# Editing a nanobody against a HicB-like antitoxin

The target is a Lactobacillales protein containing a HicB-like antitoxin domain.

Target sequence: MLFYLAVFTQGERYITVTFPDIPSAITQGKTQEEALEMAQEVLGFALEDYEKYPKASDIVELQKQHPESTIAVIGIDMAAYNRRYHSKKAPNPFD

Starting nanobody, numbered sequentially along the chain: QVQLQESGGGLVQAGGSLRLSCAASGRIPDNTLMAWFRQTPGKEREFVAAIFWGSGDTLYADSVKGRLTISRGNAKNTVSLQMNVLKPDDTAVYYCAALVYSGGRYYRYWGQGTQVTVSS

A model of the two together, with the target as the first chain:
Amino acid sequence: MLFYLAVFTQGERYITVTFPDIPSAITQGKTQEEALEMAQEVLGFALEDYEKYPKASDIVELQKQHPESTIAVIGIDMAAYNRRYHSKKAPNPFD
Amino acid sequence: QVQLQESGGGLVQAGGSLRLSCAASGRIPDNTLMAWFRQTPGKEREFVAAIFWGSGDTLYADSVKGRLTISRGNAKNTVSLQMNVLKPDDTAVYYCAALVYSGGRYYRYWGQGTQVTVSS
């Protein structure tokens, strides 16, 4: 079980989710519930690319850097994530 | 096959400007995040800027805030990165990326990259 801090930033219509320790993990949702769900999905996806998982930041320091954002701990079980998603060719979503 | 093609890189003096463009091979779905990353030799790719295609919301790395602007391009299915007040530290290969959520999972696609060199 891995844990990373996510920064939730409210925009005009969407909540943007970023992971300071995983720069490629970026998503958004229309509600807090959707943003939380998408945060876990994008975290699992981004971690697929790592041989060694990044070190997690400290919540106290991160909150000081993002005073107007909500910070939450997002957990991921990479073994379960990998069992759900097998090696398949990426679809062509641009059709 | 999804294809992303960057253009607009080159050599520029410090303080100058460049406009990068990225053309997608087809219609960009609304749930796509279009992004720019950059990389210097021996370092990992660094996030620069992103735009959520559907919402239009943008996100910037702190190191480029106020100097670089990501936007939808004038041509269909393109994204632009306007780069102003360029510094030698902005020298890198700039990669266009698309992050797409489809079928309950994410996929990521990279362009080939375009070199930006800022001389002092």

Nothing here is measured: the structures and the effects on binding are all computed predictions.

## 1. S55D

The starting design is the first reference. Its S55, in CDR2, rests against target Y14 and hydrogen-bonds to target Q28. With S55D, the binder is predicted to bind less avidly, so serine stays.

Aspartate keeps the Y14 contact and bonds through its backbone to target R13, but loses Q28. Distant contacts with the target's tail, N92 to F94, also disappear. A negative charge so near binder D57 may be unfavorable.

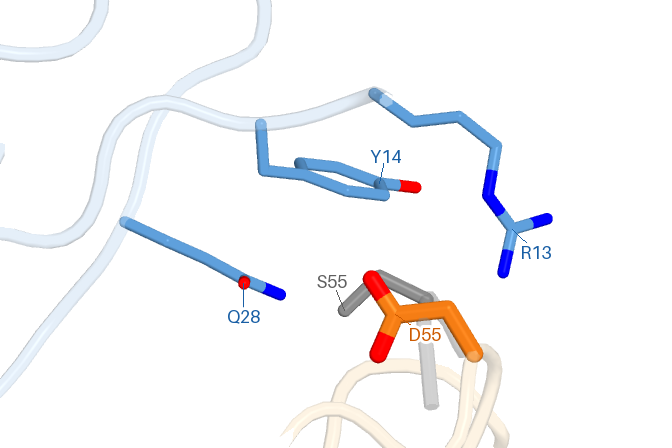
S55D, with the old side chain gray, the new one orange, and target R13, Y14 and Q28 blue. Only one of the repeated predictions is pictured each time, with dashes for its possible hydrogen bonds; the text goes by what most predictions agree on, which may be fewer bonds.

## 2. D57M

Binder D57, also in CDR2, hydrogen-bonds to target Q28. D57M seems to hurt predicted binding and is dropped.

Methionine lies against target T16 instead. In this setting, the new contact apparently does not repay the lost hydrogen bond.

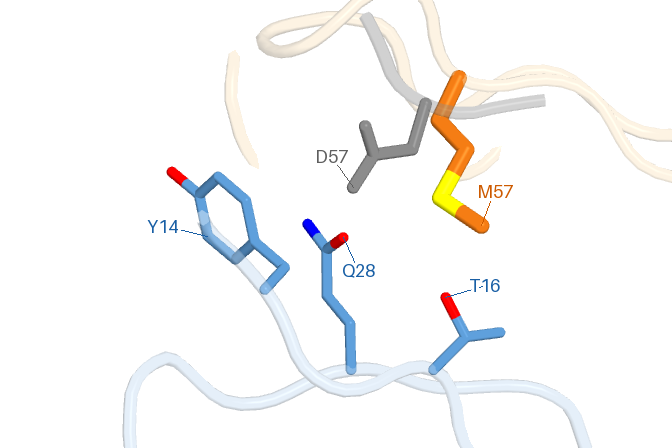
D57M with target Y14, T16 and Q28.

## 3. Y106R

Binder Y106, in CDR3, sits against the target's helical residues M38, E41, V42 and F45 and hydrogen-bonds to its T27. The Y106R mutant is predicted to bind about as well as the reference, which stands.

Arginine keeps these partners except M38 and forms a salt bridge with E41. Its long hydrocarbon stem probably replaces part of the ring's surface.

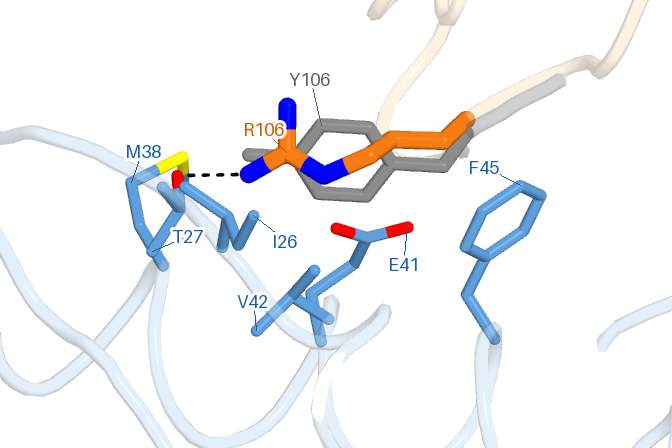
Y106R with target T27, M38, E41, V42 and F45.

## 4. Y101R

Binder Y101, in CDR3, touches target M38 and E41. Once Y101R is made, modelled binding remains much as before, and tyrosine stays.

Arginine retains M38 and forms a salt bridge with E41, while binder Y106 loses touch with M38. Gain and loss may cancel.

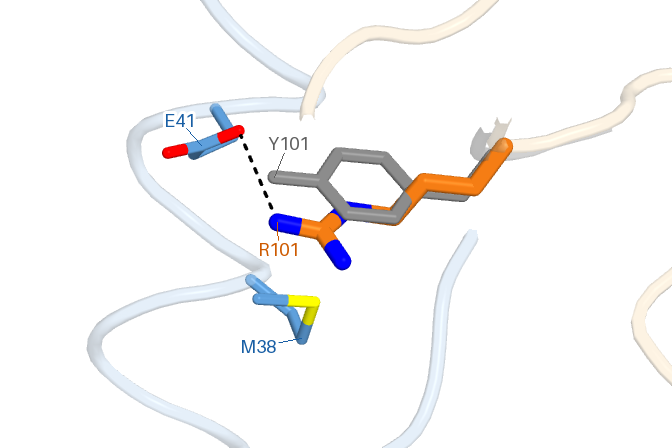
Y101R with target M38 and E41.

## 5. P29L/F52E/A98R/L99H

Binder P29, in CDR1, meets target P93 and F94, while F52, in CDR2, covers the target's strand residues T16, I26, T27 and Q28. In CDR3, A98 grazes target F94 and L99 meets target F45. With these edits, the binder is expected to bind far less avidly, and none is kept.

No reliable binding arrangement emerges. Putting a charge in place of the ring covering the strands is a plausible cause, but the edits cannot be separated.

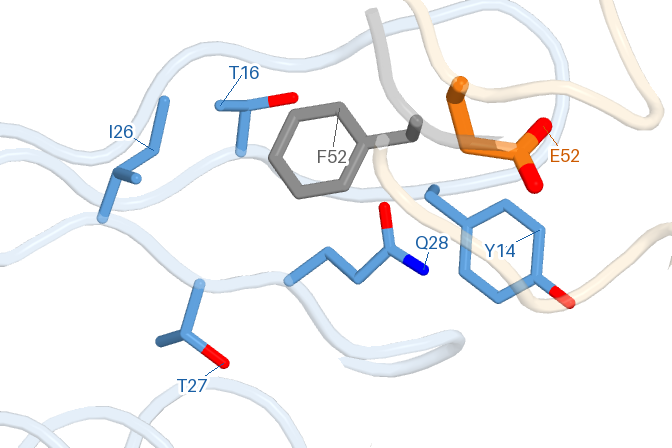
F52E with target Y14, T16, I26, T27 and Q28.

## 6. F52L/L99M/Y106D/Y109K

Binder F52 covers the target's strands, and L99 and Y106 meet its helix. Y109, in CDR3, touches target A90 and P93 and hydrogen-bonds to the backbone of P91. The combination seems to hurt predicted binding severely and is discarded.

The binder cannot be placed with confidence. Removing three aromatic rings may strip away too much contact surface at once.

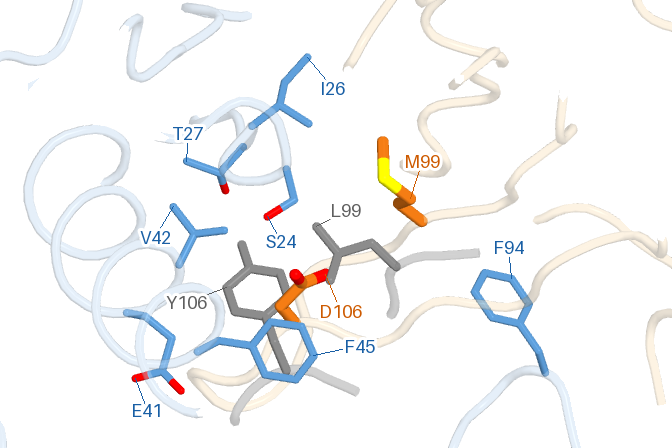
Y106D and L99M with target I26, T27, E41, V42 and F45.

## 7. Y107G

Binder Y107, in CDR3, lies against target A90 and P91. The Y107G mutant is computed to be about as good a binder as the reference, which is retained.

Glycine only brushes target F45 and P91, and CDR1 loses contacts with target F94, while binder R105 gains a hydrogen bond to the backbone of target Y85. This ring appears dispensable despite its place in the interface.

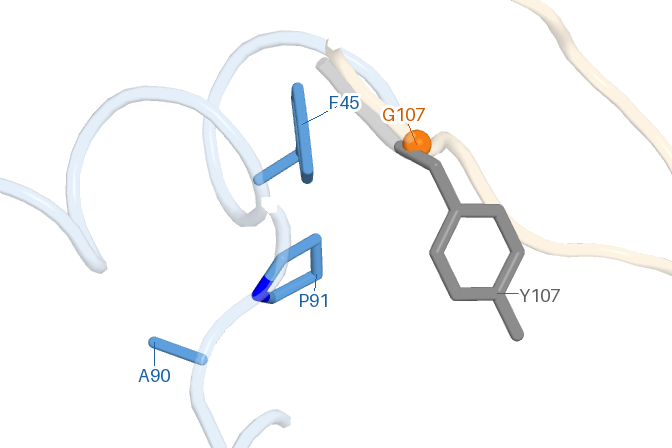
Y107G with target F45, A90 and P91.

## 8. Y106N

Binder Y106 spans the target helix from M38 to F45 and bonds to target T27. Once Y106N is made, the binder is predicted to hold far more loosely, so the edit is dropped.

Asparagine hydrogen-bonds with target T27, M38 and E41 and touches V42, but no longer reaches F45. CDR2 also loses its bonds to target Q28. Polar bonds apparently cannot replace the bulk that tyrosine or arginine supplies.

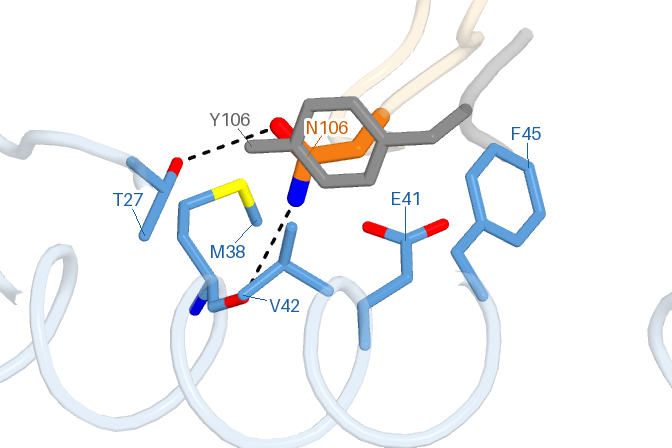
Y106N with target T27, M38, E41, V42 and F45.

## 9. Y101E

Binder Y101 rests on target M38 and E41. With Y101E, the binder is expected to bind much less avidly, and tyrosine remains.

Glutamate scarcely reaches M38, and binder L59 loses target T18. Since arginine is tolerated here, repulsion from target E41 is a likely explanation.

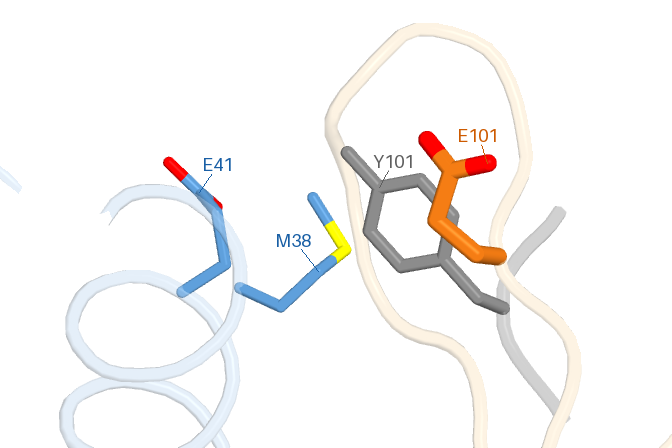
Y101E with target M38 and E41.

## 10. Y106F

Binder Y106 combines a ring against the target helix with a hydrogen bond to target T27. Y106F seems to help predicted binding, and this mutant becomes the reference.

Phenylalanine gives up that bond but keeps target M38, E41, V42 and F45. The hydroxyl may have cost more to remove from water than its bond returned, leaving the nonpolar ring as the useful part.

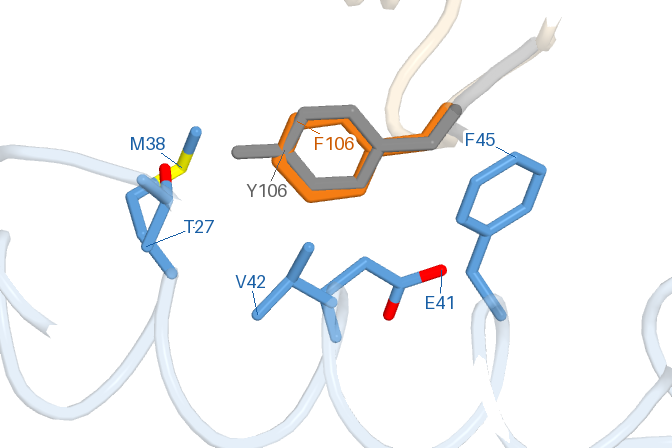
Y106F with target T27, M38, E41, V42 and F45.

## 11. L33P/S55G/F106Y/R108Y

Binder L33, in CDR1, touches target I26, S55 meets target Y14 and Q28, and F106 sits on the helix. R108, in CDR3, lies against target F45 and forms a salt bridge with target D49. This mutant is predicted to be a far worse binder than the reference and is set aside.

No dependable complex emerges. F106Y undoes a gain, proline may distort the backbone, and tyrosine lacks the charge to pair with D49, but their shares are unknown.

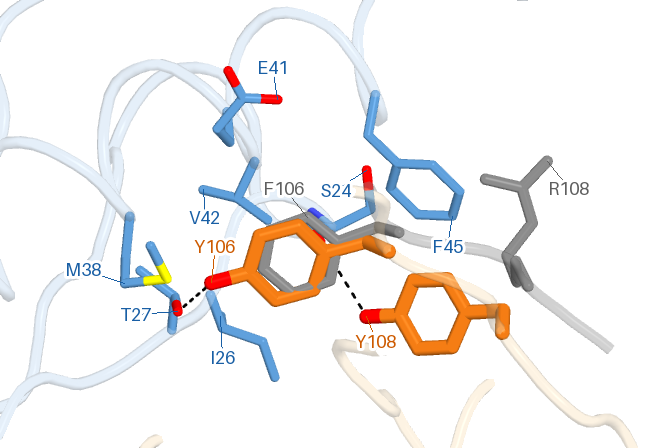
F106Y and R108Y with target S24, T27, M38, E41 and F45.

## 12. S102A

Binder S102, in CDR3, has no lasting contact with the target. Once S102A is made, predicted binding is essentially as before, and the reference stands.

Alanine grazes target P91. Binder R105 loses its salt bridge with target E48, which suggests that this pairing is not essential.

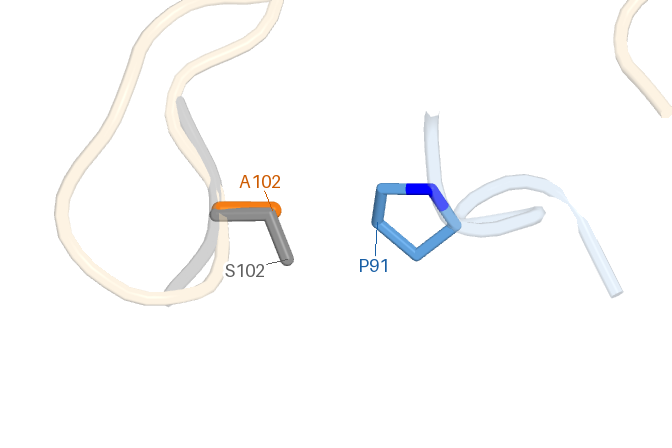
S102A with target P91.

## 13. S55T/D57L/L99Q/S102A

Binder S55 and D57 bond to target Q28, with S55 also touching target Y14. L99 meets target F45, and S102 has no steady partner. With these edits, the binder is predicted to bind more avidly, and all four join Y106F in the reference.

Q99 keeps F45 and adds a hydrogen bond to the backbone of target I26. T55 touches Y14, L57 meets target T16, A102 brushes target P91, and framework F47 gains target P23. The new bond and nonpolar contacts may outweigh the lost Q28 bonds, though no single edit can be credited.

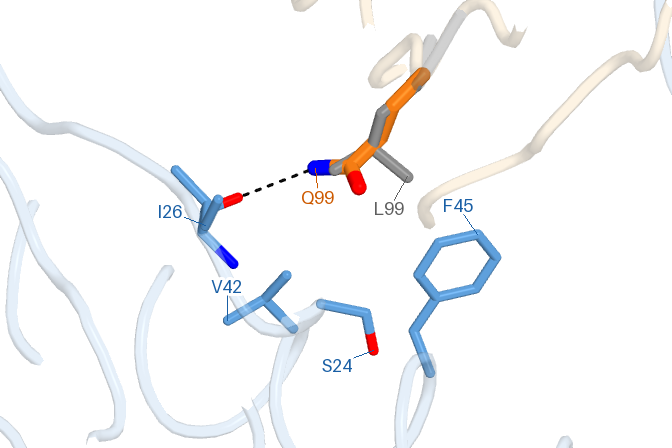
L99Q with target S24, I26, V42 and F45.

## 14. F52Y/Y101R/Y107F/Y109D

Binder F52 covers the strands, Y101 now touches only target M38, and Y107 and Y109 lie along the target's tail. Together these edits seem to hurt predicted binding greatly, and none is kept.

Y52 retains only target Q28, R101 pairs with target E41, F107 moves to target N92 and P93, and D109 hardly reaches target F94. Because positions 101 and 107 have each tolerated a single edit, the losses at 52 and 109 are the likelier causes.

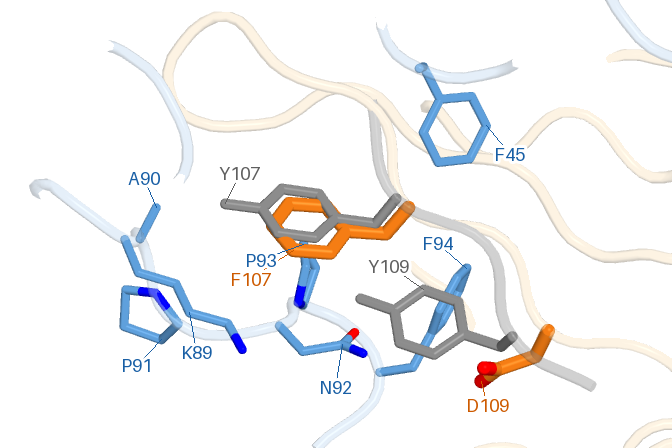
Y107F and Y109D with target A90, P91, N92, P93 and F94.

## 15. T55S

Binder T55 rests against target Y14. The T55S mutant is modelled as about equal to the reference in binding, so threonine stays.

Serine now makes no persistent target contact. The threonine, and its contact with Y14, probably contribute little to the gain in mutant 13.

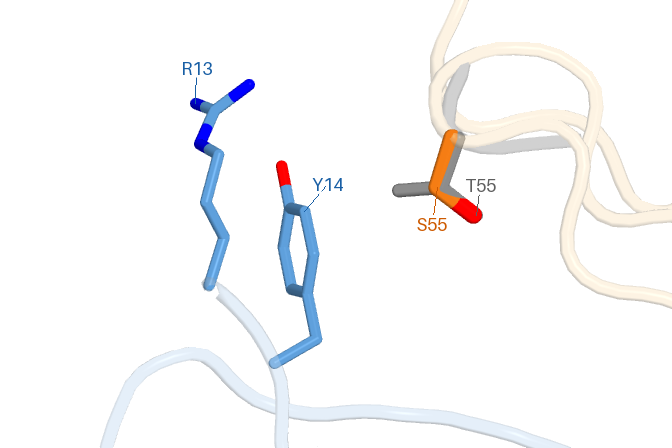
T55S with target R13 and Y14.

## 16. G104L

Binder G104, in CDR3, hydrogen-bonds through its backbone to target Y85. Once G104L is made, the binder is expected to hold far more loosely, and glycine is kept.

The bond disappears, leucine only skims target E41 and F45, and the binder shifts, losing framework contacts with the target's tail. The loop may need glycine's small size or its unusual backbone freedom.

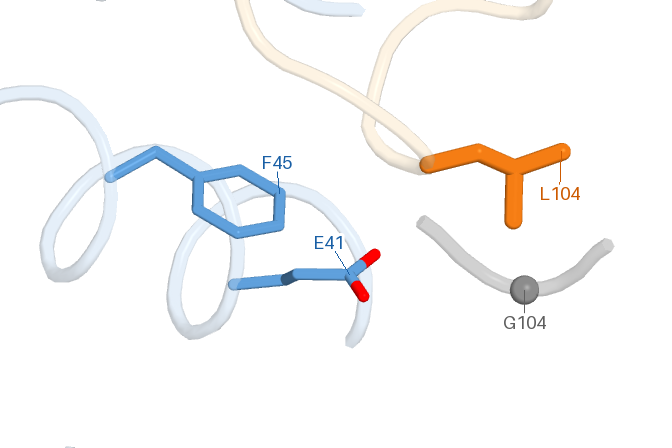
G104L with target E41 and F45, the old binder overlaid on the new pose.

## 17. G54S/L57E/F106E/Y109R

Binder G54, in CDR2, has no steady partner. L57 touches target T16, F106 meets target T27 and the helix, and Y109 holds the tail. With these edits, predicted binding is far less avid, and the reference stands.

The binder shifts. S54 remains unengaged, E57 bonds to the backbone of target E12 and R13, and R109 meets target F94 and pairs with D95. E106 still reaches target V42 and F45, but its charge near target E41 may be costly. No edit is isolated here.

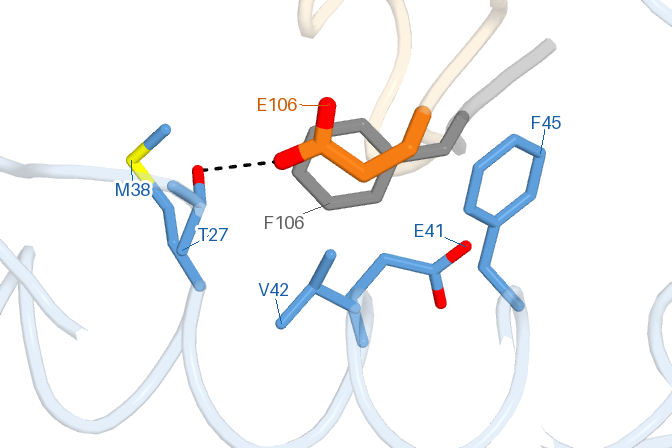
F106E with target T27, M38, E41, V42 and F45.

## 18. I28W/F52S/Q99L/Y101I

Binder I28, in CDR1, touches target F94, and F52 covers the strands. Q99 engages target I26 and F45, while Y101 meets target M38. This mutant is predicted to be a much worse binder than the reference and is discarded.

Its placement is too uncertain to describe contacts. Losing the F52 ring and the Q99 amide could both contribute, as could crowding by tryptophan.

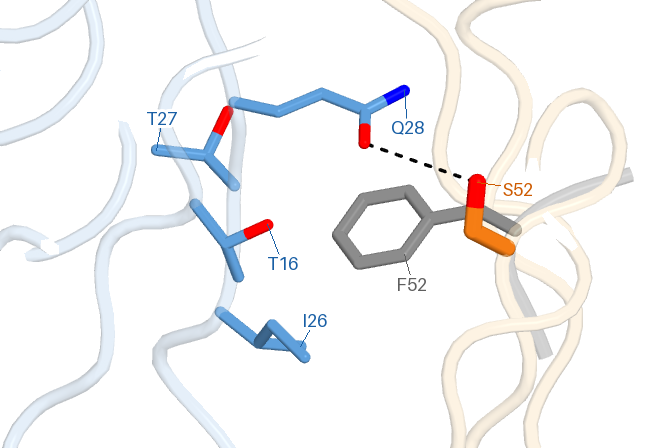
F52S with target T16, I26, T27 and Q28.

## 19. G26V/F52L/Y107L/R108T

Binder G26, in CDR1, grazes target F94, and F52 covers the strands. Y107 meets target A90 and P91, and R108 engages target F45 and D49. Once these edits are made, modelled binding is far looser, so none is adopted.

V26 has no steady partner, L52 keeps only target I26 and Q28, and L107 and T108 merely brush F45. Reduced strand coverage and the missing D49 salt bridge are plausible causes, alongside lost framework contacts with the tail.

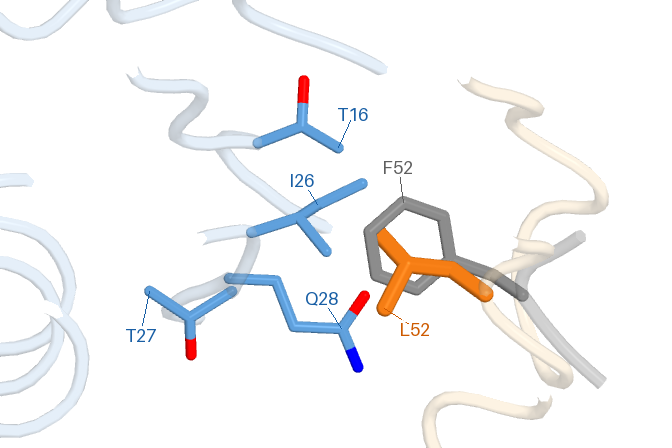
F52L with target T16, I26, T27 and Q28.

## The final design and what the target wants

The best design carries S55T/D57L/L99Q/S102A/Y106F and is predicted to bind far better than the start, with a confidently modelled interface.

Final sequence: QVQLQESGGGLVQAGGSLRLSCAASGRIPDNTLMAWFRQTPGKEREFVAAIFWGTGLTLYADSVKGRLTISRGNAKNTVSLQMNVLKPDDTAVYYCAAQVYAGGRFYRYWGQGTQVTVSS

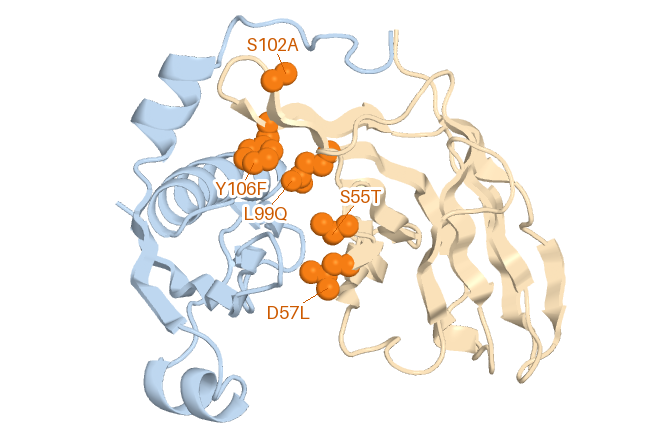
The final complex, with the target pale blue, the binder pale orange, and side chains that differ from the start as orange spheres.

The predictions favor a large nonpolar side chain at binder position 106, against target M38, E41, V42 and F45. Phenylalanine does best, tyrosine and arginine follow, and asparagine fares poorly. Single edits also support glycine at 104 and either tyrosine or arginine at 101.

Combined edits give less certain support for binder F52 across the target's strands, Y109 along its tail, and R108 opposite its D49. They also favor glutamine at 99, bonding to the backbone of target I26, together with leucine at 57 against target T16. There is latitude for serine or threonine at 55, serine or alanine at 102, and even glycine at 107.

The predictions argue against a bulky residue at 104, a short polar one at 106, aspartate at 55 alongside D57, and acidic side chains facing target E41. They likewise disfavor replacing several of the interface's aromatic residues at once.